Engineer: The target is a bacterial plasmid maintenance system killer protein, possibly just one domain of it, and the binder is a nanobody.

The target sequence: MIRSFLDKDTEAVWERKFVKKFGPDLSKTAYRKLVVLNAATTLNDLRVPPGNRLEKLVGDRAGQHSIRINDQWRICFTWDATNADDVEIADYH

The starting nanobody: QLQLVESGGGLVQAGGSMRLSCAASRNIIRYVMGWHRQAPGKQRELVAKIVYDRTYYADSVKGRFTISRDNTKNTVYLQMNSLKVEDTAVYYCAARELGYEELYWGQGTQVTVSS

Predicted starting complex, target first:
Amino acid sequence: MIRSFLDKDTEAVWERKFVKKFGPDLSKTAYRKLVVLNAATTLNDLRVPPGNRLEKLVGDRAGQHSIRINDQWRICFTWDATNADDVEIADYH
Amino acid sequence: QLQLVESGGGLVQAGGSMRLSCAASRNIIRYVMGWHRQAPGKQRELVAKIVYDRTYYADSVKGRFTISRDNTKNTVYLQMNSLKVEDTAVYYCAARELGYEELYWGQGTQVTVSS
């Protein structure tokens, strides 16, 4: 379950509010991925569908994971037991 | 382009205290600000980070170091207490804009802790 967001723009997407930075198409796709993240009870749940490209992160994001939105954008989060924290939509190029 | 300038490093005795500063060239409110360190022959490691009122500390510094920020001065601080010889490193200020992956780095400041 999602417990927290790292930034207000990501929280606004979850609340179905307009976010100029993302626009309507990215916000709609990101919202669907956030619903998947919120429904997950284990990290392994996020390996399906395989297009999620579940990834453990390193460096300044050590302790985080990500799932893919598209070729440019990912959702980054910390996982604790059954919950996602510090959820952030990030531009990966 | 965000520019970061660290200051406050130097030589300190073990058990002592030191405060590092990082001045940013623009408003930092939408950035994750952090301190990393690199000891000779080791990989650069995250020490502490701050965004809004949330902080993170590496286990090795928890309870001894405090990160803080002053958004009106575009400055981030690292208060280092109870310093140990193993805290000797180059300390780098880092910034990442929320929603992006690119890191901006300062030039680093040397901290040397003598026994």

Where do they meet?

Analyst: Mostly on the target's loops and strands, at a site that includes the acidic Asp60, Asp86, Glu88 and Asp91, the basic Arg61 and the hydrophobic Leu6. All structures and changes in binding here come from computer prediction, with nothing measured in a lab. Numbering is sequential along each chain, not by an antibody scheme.

Engineer: The first step takes the binder's Arg96 to Ile. What happens?

Analyst: Arg96, in CDR3, forms salt bridges with the target's Asp60 and Glu88 and rests against its Arg61 despite their like charges. The mutant is a poorer predicted binder than the starting design, which stays the current lead. No reliable pose emerges, probably because isoleucine cannot pair with either acid.

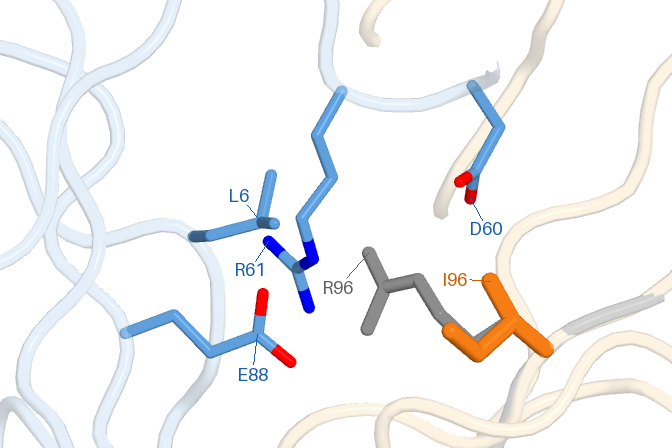
Binder Arg96 to Ile, overlaid on the earlier pose, with the old side chain gray, the new one orange and target Leu6, Asp60, Arg61 and Glu88 blue. Only one of the repeated predictions is pictured each time, with dashes for its possible hydrogen bonds; only those that persist from model to model count as bonds in the text.

Engineer: What about Arg30 to Asn, in CDR1?

Analyst: Arg30 has no consistent contact with the target. Even so, the mutation gives a poorer predicted binder that cannot be placed with confidence. The contacts don't explain why.

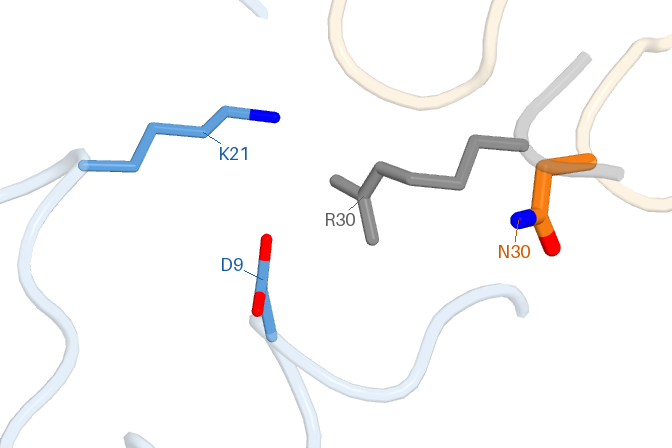
Binder Arg30 to Asn, with target Asp9 and Lys21.

Engineer: And Tyr52 to Ile, in CDR2?

Analyst: Tyr52 only grazes the target's Leu6 and Asp7. This is a poorer predicted binder, and its docking is uncertain. The ring may help shape CDR2, though such light contact leaves the cause unclear.

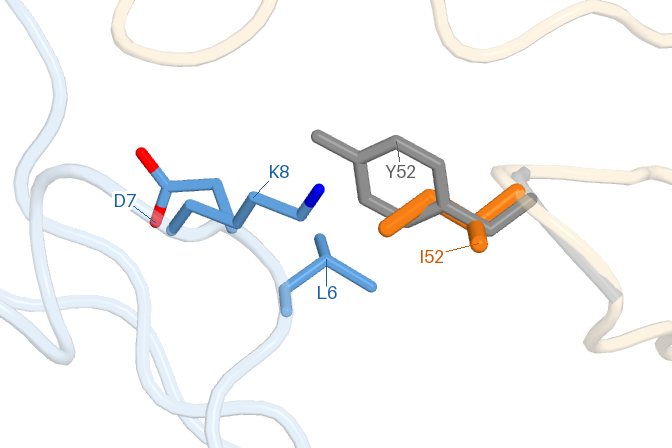
Binder Tyr52 to Ile, overlaid on the earlier pose, with target Leu6, Asp7 and Lys8.

Engineer: How does changing the binder's Arg30 to Asp fare?

Analyst: That reverses the charge of a residue with no steady target partner. The result is a poorer predicted binder with no dependable pose. Both replacements remove a positive charge, so longer-range attraction to this acidic site might matter.

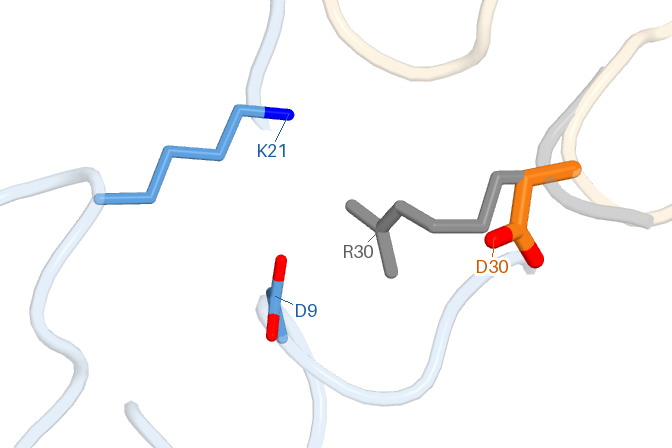
Binder Arg30 to Asp, with target Asp9 and Lys21.

Engineer: Next is Glu101 to Ser, in CDR3.

Analyst: Glu101 lies against the target's Arg61 and Tyr92 and makes a salt bridge with that arginine. With serine, the design is a far better predicted binder and becomes the current lead. Ser101 still touches Tyr92, and both its backbone and its side chain hydrogen-bond to the backbone of the target's Asp91. The binder's Tyr100 also gains a backbone hydrogen bond to target Arg61. A small polar residue probably lets the main chains pair closely, which seems to outweigh the lost salt bridge.

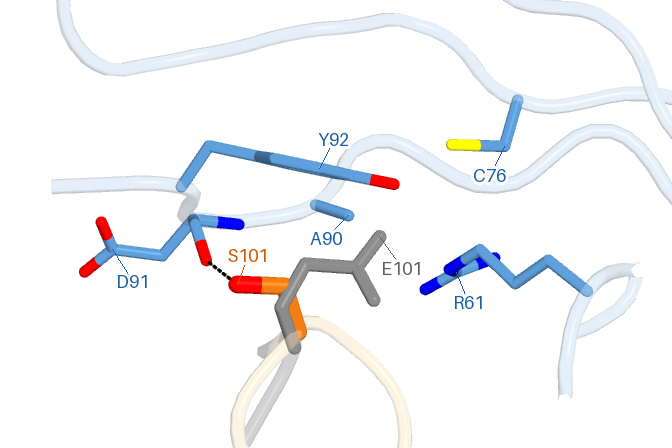
Binder Glu101 to Ser, with target Arg61, Asp91 and Tyr92.

Engineer: From that lead, what does Ser101 to Leu do?

Analyst: It replaces the serine that bonds to the target's Asp91 and touches its Tyr92. Leucine makes this a far poorer predicted binder, so serine stays. No convincing pose is found, plausibly because leucine lacks the hydroxyl and is too bulky for close backbone pairing.

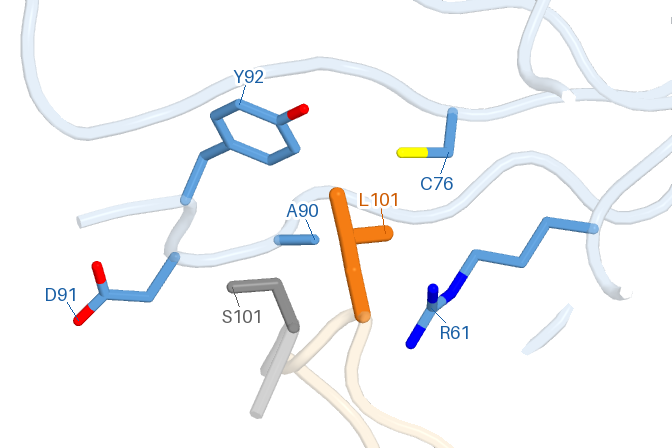
Binder Ser101 to Leu, with target Arg61, Asp91 and Tyr92.

Engineer: And its neighbor, Tyr100 to Arg?

Analyst: Tyr100 leans on the target's Asp91 and bonds through its backbone to target Arg61. The variant is about as good a predicted binder as the current lead, and the mutation is not kept. Arginine preserves the backbone bond but loses the Asp91 packing, suggesting that the ring is not essential.

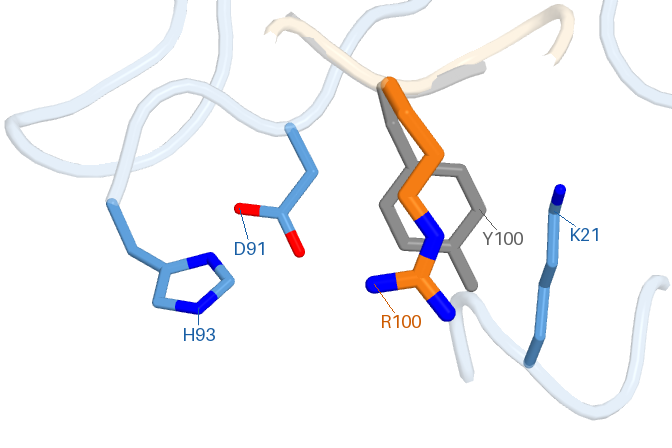
Binder Tyr100 to Arg, with target Lys21, Asp91 and His93.

Engineer: What comes of Glu102 to Asp, also in CDR3?

Analyst: Glu102 makes no lasting contact with the target. Shortening it yields a better predicted binder, so the current lead now carries Ser101 and Asp102. The aspartate hydrogen-bonds to the target's His93. Since the charge is unchanged, the likely benefit is a carboxylate held at a more suitable distance.

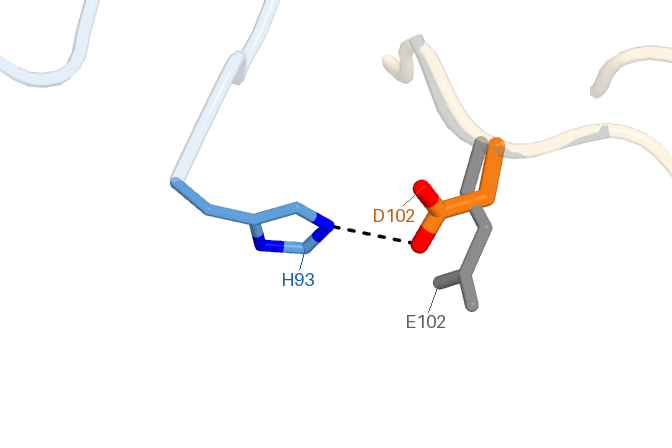
Binder Glu102 to Asp, with target His93.

Engineer: Then the binder's Leu103 to Phe?

Analyst: Leu103, in CDR3, sits against the target's Asp60. The mutant is a far poorer predicted binder than the current lead. Phenylalanine still touches Asp60, but the binder's framework residues His36 and Leu46 lose contact with it, and the binder's Lys49 loses its hydrogen bond to the Asp60 backbone. New contacts appear elsewhere, including a salt bridge from binder Arg30 to target Asp9. The larger ring probably shifts the nanobody and disrupts the fit around Asp60.

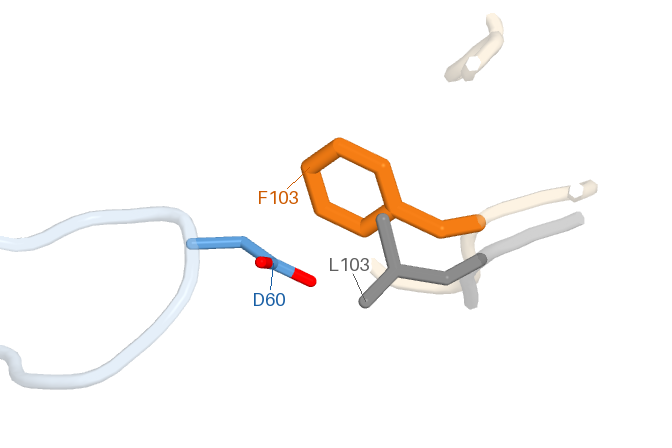
Binder Leu103 to Phe, with target Asp60.

Engineer: How about Val51 to Ile, in CDR2?

Analyst: Val51 makes a hydrophobic contact with the target's Leu6. As a predicted binder the variant is essentially unchanged, and valine stays. Isoleucine touches the same leucine, so its extra carbon appears to fit without adding anything.

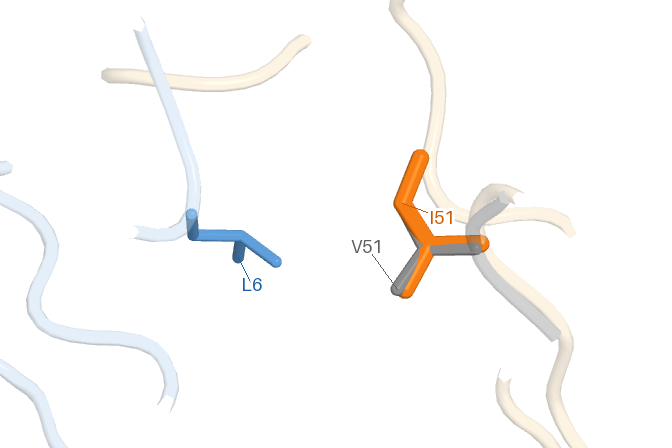
Binder Val51 to Ile, with target Leu6.

Engineer: The next step changes the binder's Arg96 to Gly.

Analyst: In the current lead, Arg96 still bridges the target's Asp60 and Glu88 and lies along its Arg61. Glycine leaves a far poorer predicted binder, without a trustworthy pose. Losing the salt bridges is the likely cause, and a more flexible loop may contribute.

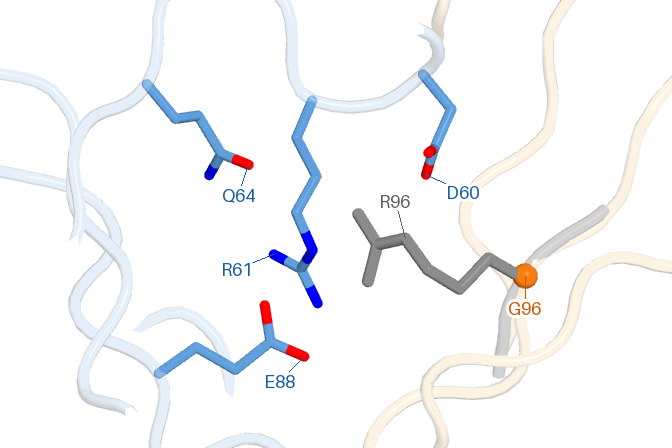
Binder Arg96 to Gly, overlaid on the earlier pose, with target Asp60, Arg61, Gln64 and Glu88.

Engineer: What does Tyr56 to Phe do in CDR2?

Analyst: Tyr56 rests on the target's Ala62. The two versions are comparable predicted binders, so the current lead stands. Phenylalanine keeps that contact, which suggests the ring supplies it and the hydroxyl matters little.

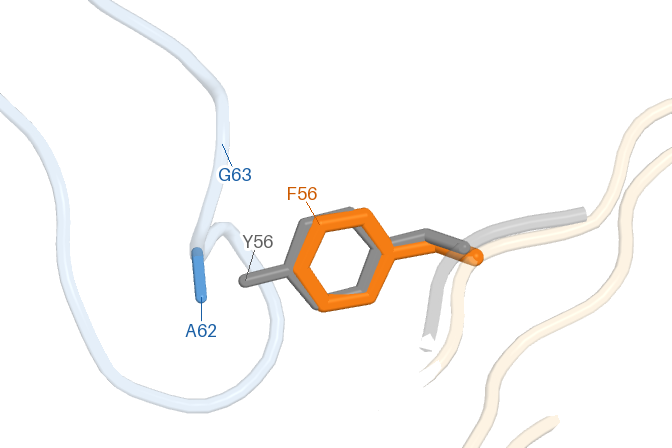
Binder Tyr56 to Phe, with target Ala62 and Gly63.

Engineer: And the binder's Ser101 to Thr?

Analyst: Ser101 touches the target's Tyr92 and holds the backbone of target Asp91 through its own backbone and hydroxyl. Threonine gives a poorer predicted binder. It keeps the side-chain bond and the Tyr92 contact, but the bond between the backbones is gone. Its added methyl group probably hinders their close approach.

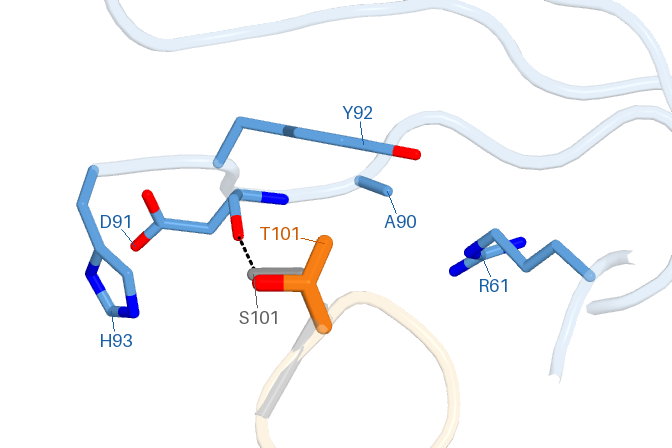
Binder Ser101 to Thr, with target Ala90, Asp91 and Tyr92.

Engineer: What happens with Gly99 to Asp, in CDR3?

Analyst: Gly99 uses its backbone to hydrogen-bond to the target's Glu88 and to the backbone of target Asp91. This mutation produces a far poorer predicted binder. Those bonds survive, and the aspartate gains a salt bridge with the target's Lys21, but it also sits near the target's Asp7, Asp9 and Glu88. In CDR2, Lys49 loses its bond to target Ala62, and Tyr52 loses its hold on target Leu6. Charge repulsion and added bulk probably unsettle the interface together.

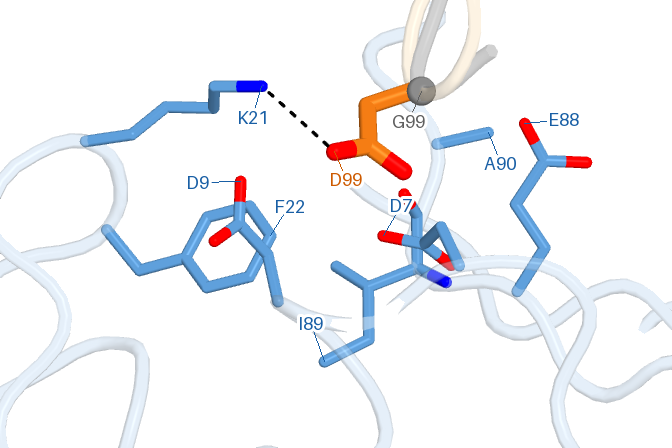
Binder Gly99 to Asp, with target Asp7, Asp9, Lys21 and Glu88.

Engineer: And Gly99 to Ser?

Analyst: This puts an uncharged side chain on the same binder residue, whose backbone bonds to target Glu88 and Asp91. It is a poorer predicted binder than the current lead, so glycine stays. Serine retains those bonds and adds one to the target's Asp7, but binder Tyr52 no longer rests on target Leu6, nor binder Tyr100 on target Lys21. Even a small side chain here seems to disturb nearby packing.

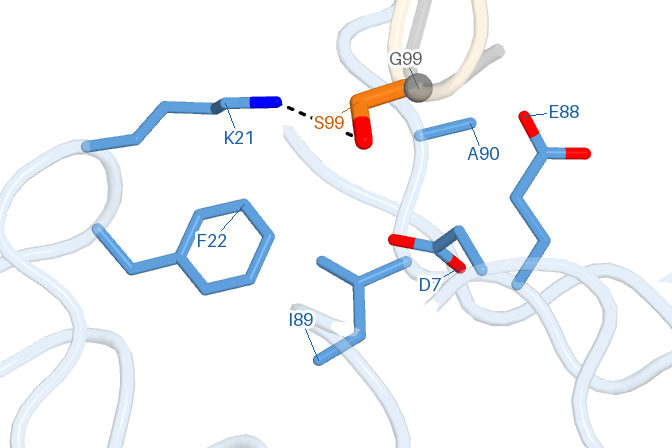
Binder Gly99 to Ser, with target Asp7, Lys21 and Glu88.

Engineer: What about the binder's Arg96 to His?

Analyst: That removes the arginine linking the target's Asp60 and Glu88 beside its Arg61. The histidine version is a far poorer predicted binder. The nanobody docks differently, with His96 hydrogen-bonding to the target's Asp86. Shorter and mostly neutral, histidine probably cannot span the acids as arginine does.

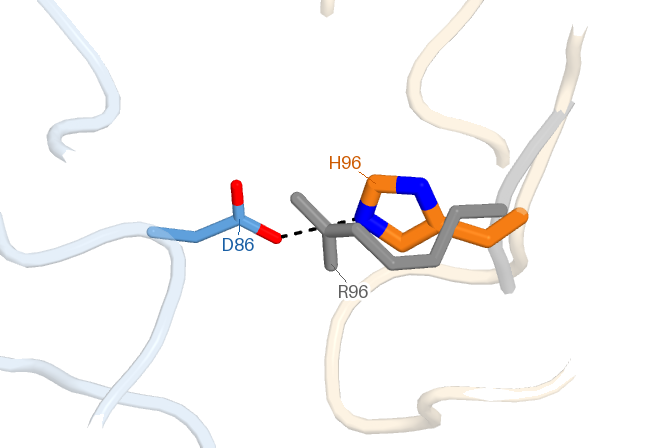
Binder Arg96 to His, shown as an overlay, with target Asp86.

Engineer: Which design is best overall?

Analyst: The one carrying Glu101 to Ser and Glu102 to Asp. It is a far better predicted binder than the starting nanobody, although confidence in its modelled interface is only moderate.

Its sequence: QLQLVESGGGLVQAGGSMRLSCAASRNIIRYVMGWHRQAPGKQRELVAKIVYDRTYYADSVKGRFTISRDNTKNTVYLQMNSLKVEDTAVYYCAARELGYSDLYWGQGTQVTVSS

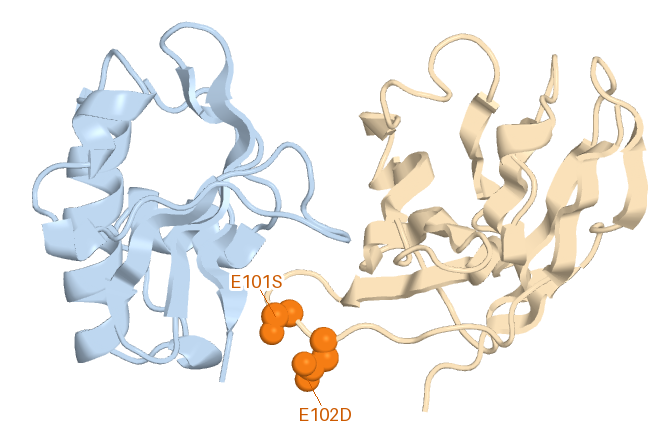
The whole final complex, with the target pale blue, the binder pale orange and the changed side chains, Ser101 and Asp102, as orange spheres.

Engineer: So what does this target want from a binder?

Analyst: The predictions favor a CDR3 that pairs closely with the backbone of the target's Asp91, using glycine at binder position 99 and serine at 101. They also favor arginine at 96 to bridge target Asp60 and Glu88, aspartate at 102 to meet target His93, and leucine at 103, which lets the binder's His36, Leu46 and Lys49 gather around target Asp60.

There is more freedom at binder position 51, where valine or isoleucine covers target Leu6, at 56, where tyrosine or phenylalanine covers target Ala62, and at 100, which accepts tyrosine or arginine. The binder's Arg30 and Tyr52 are best kept, though the reasons are less clear.

The predictions argue against replacing the binder's Arg96, adding bulk at 101 or 103, or putting a side chain at 99, especially an acidic one beside the target's own acids.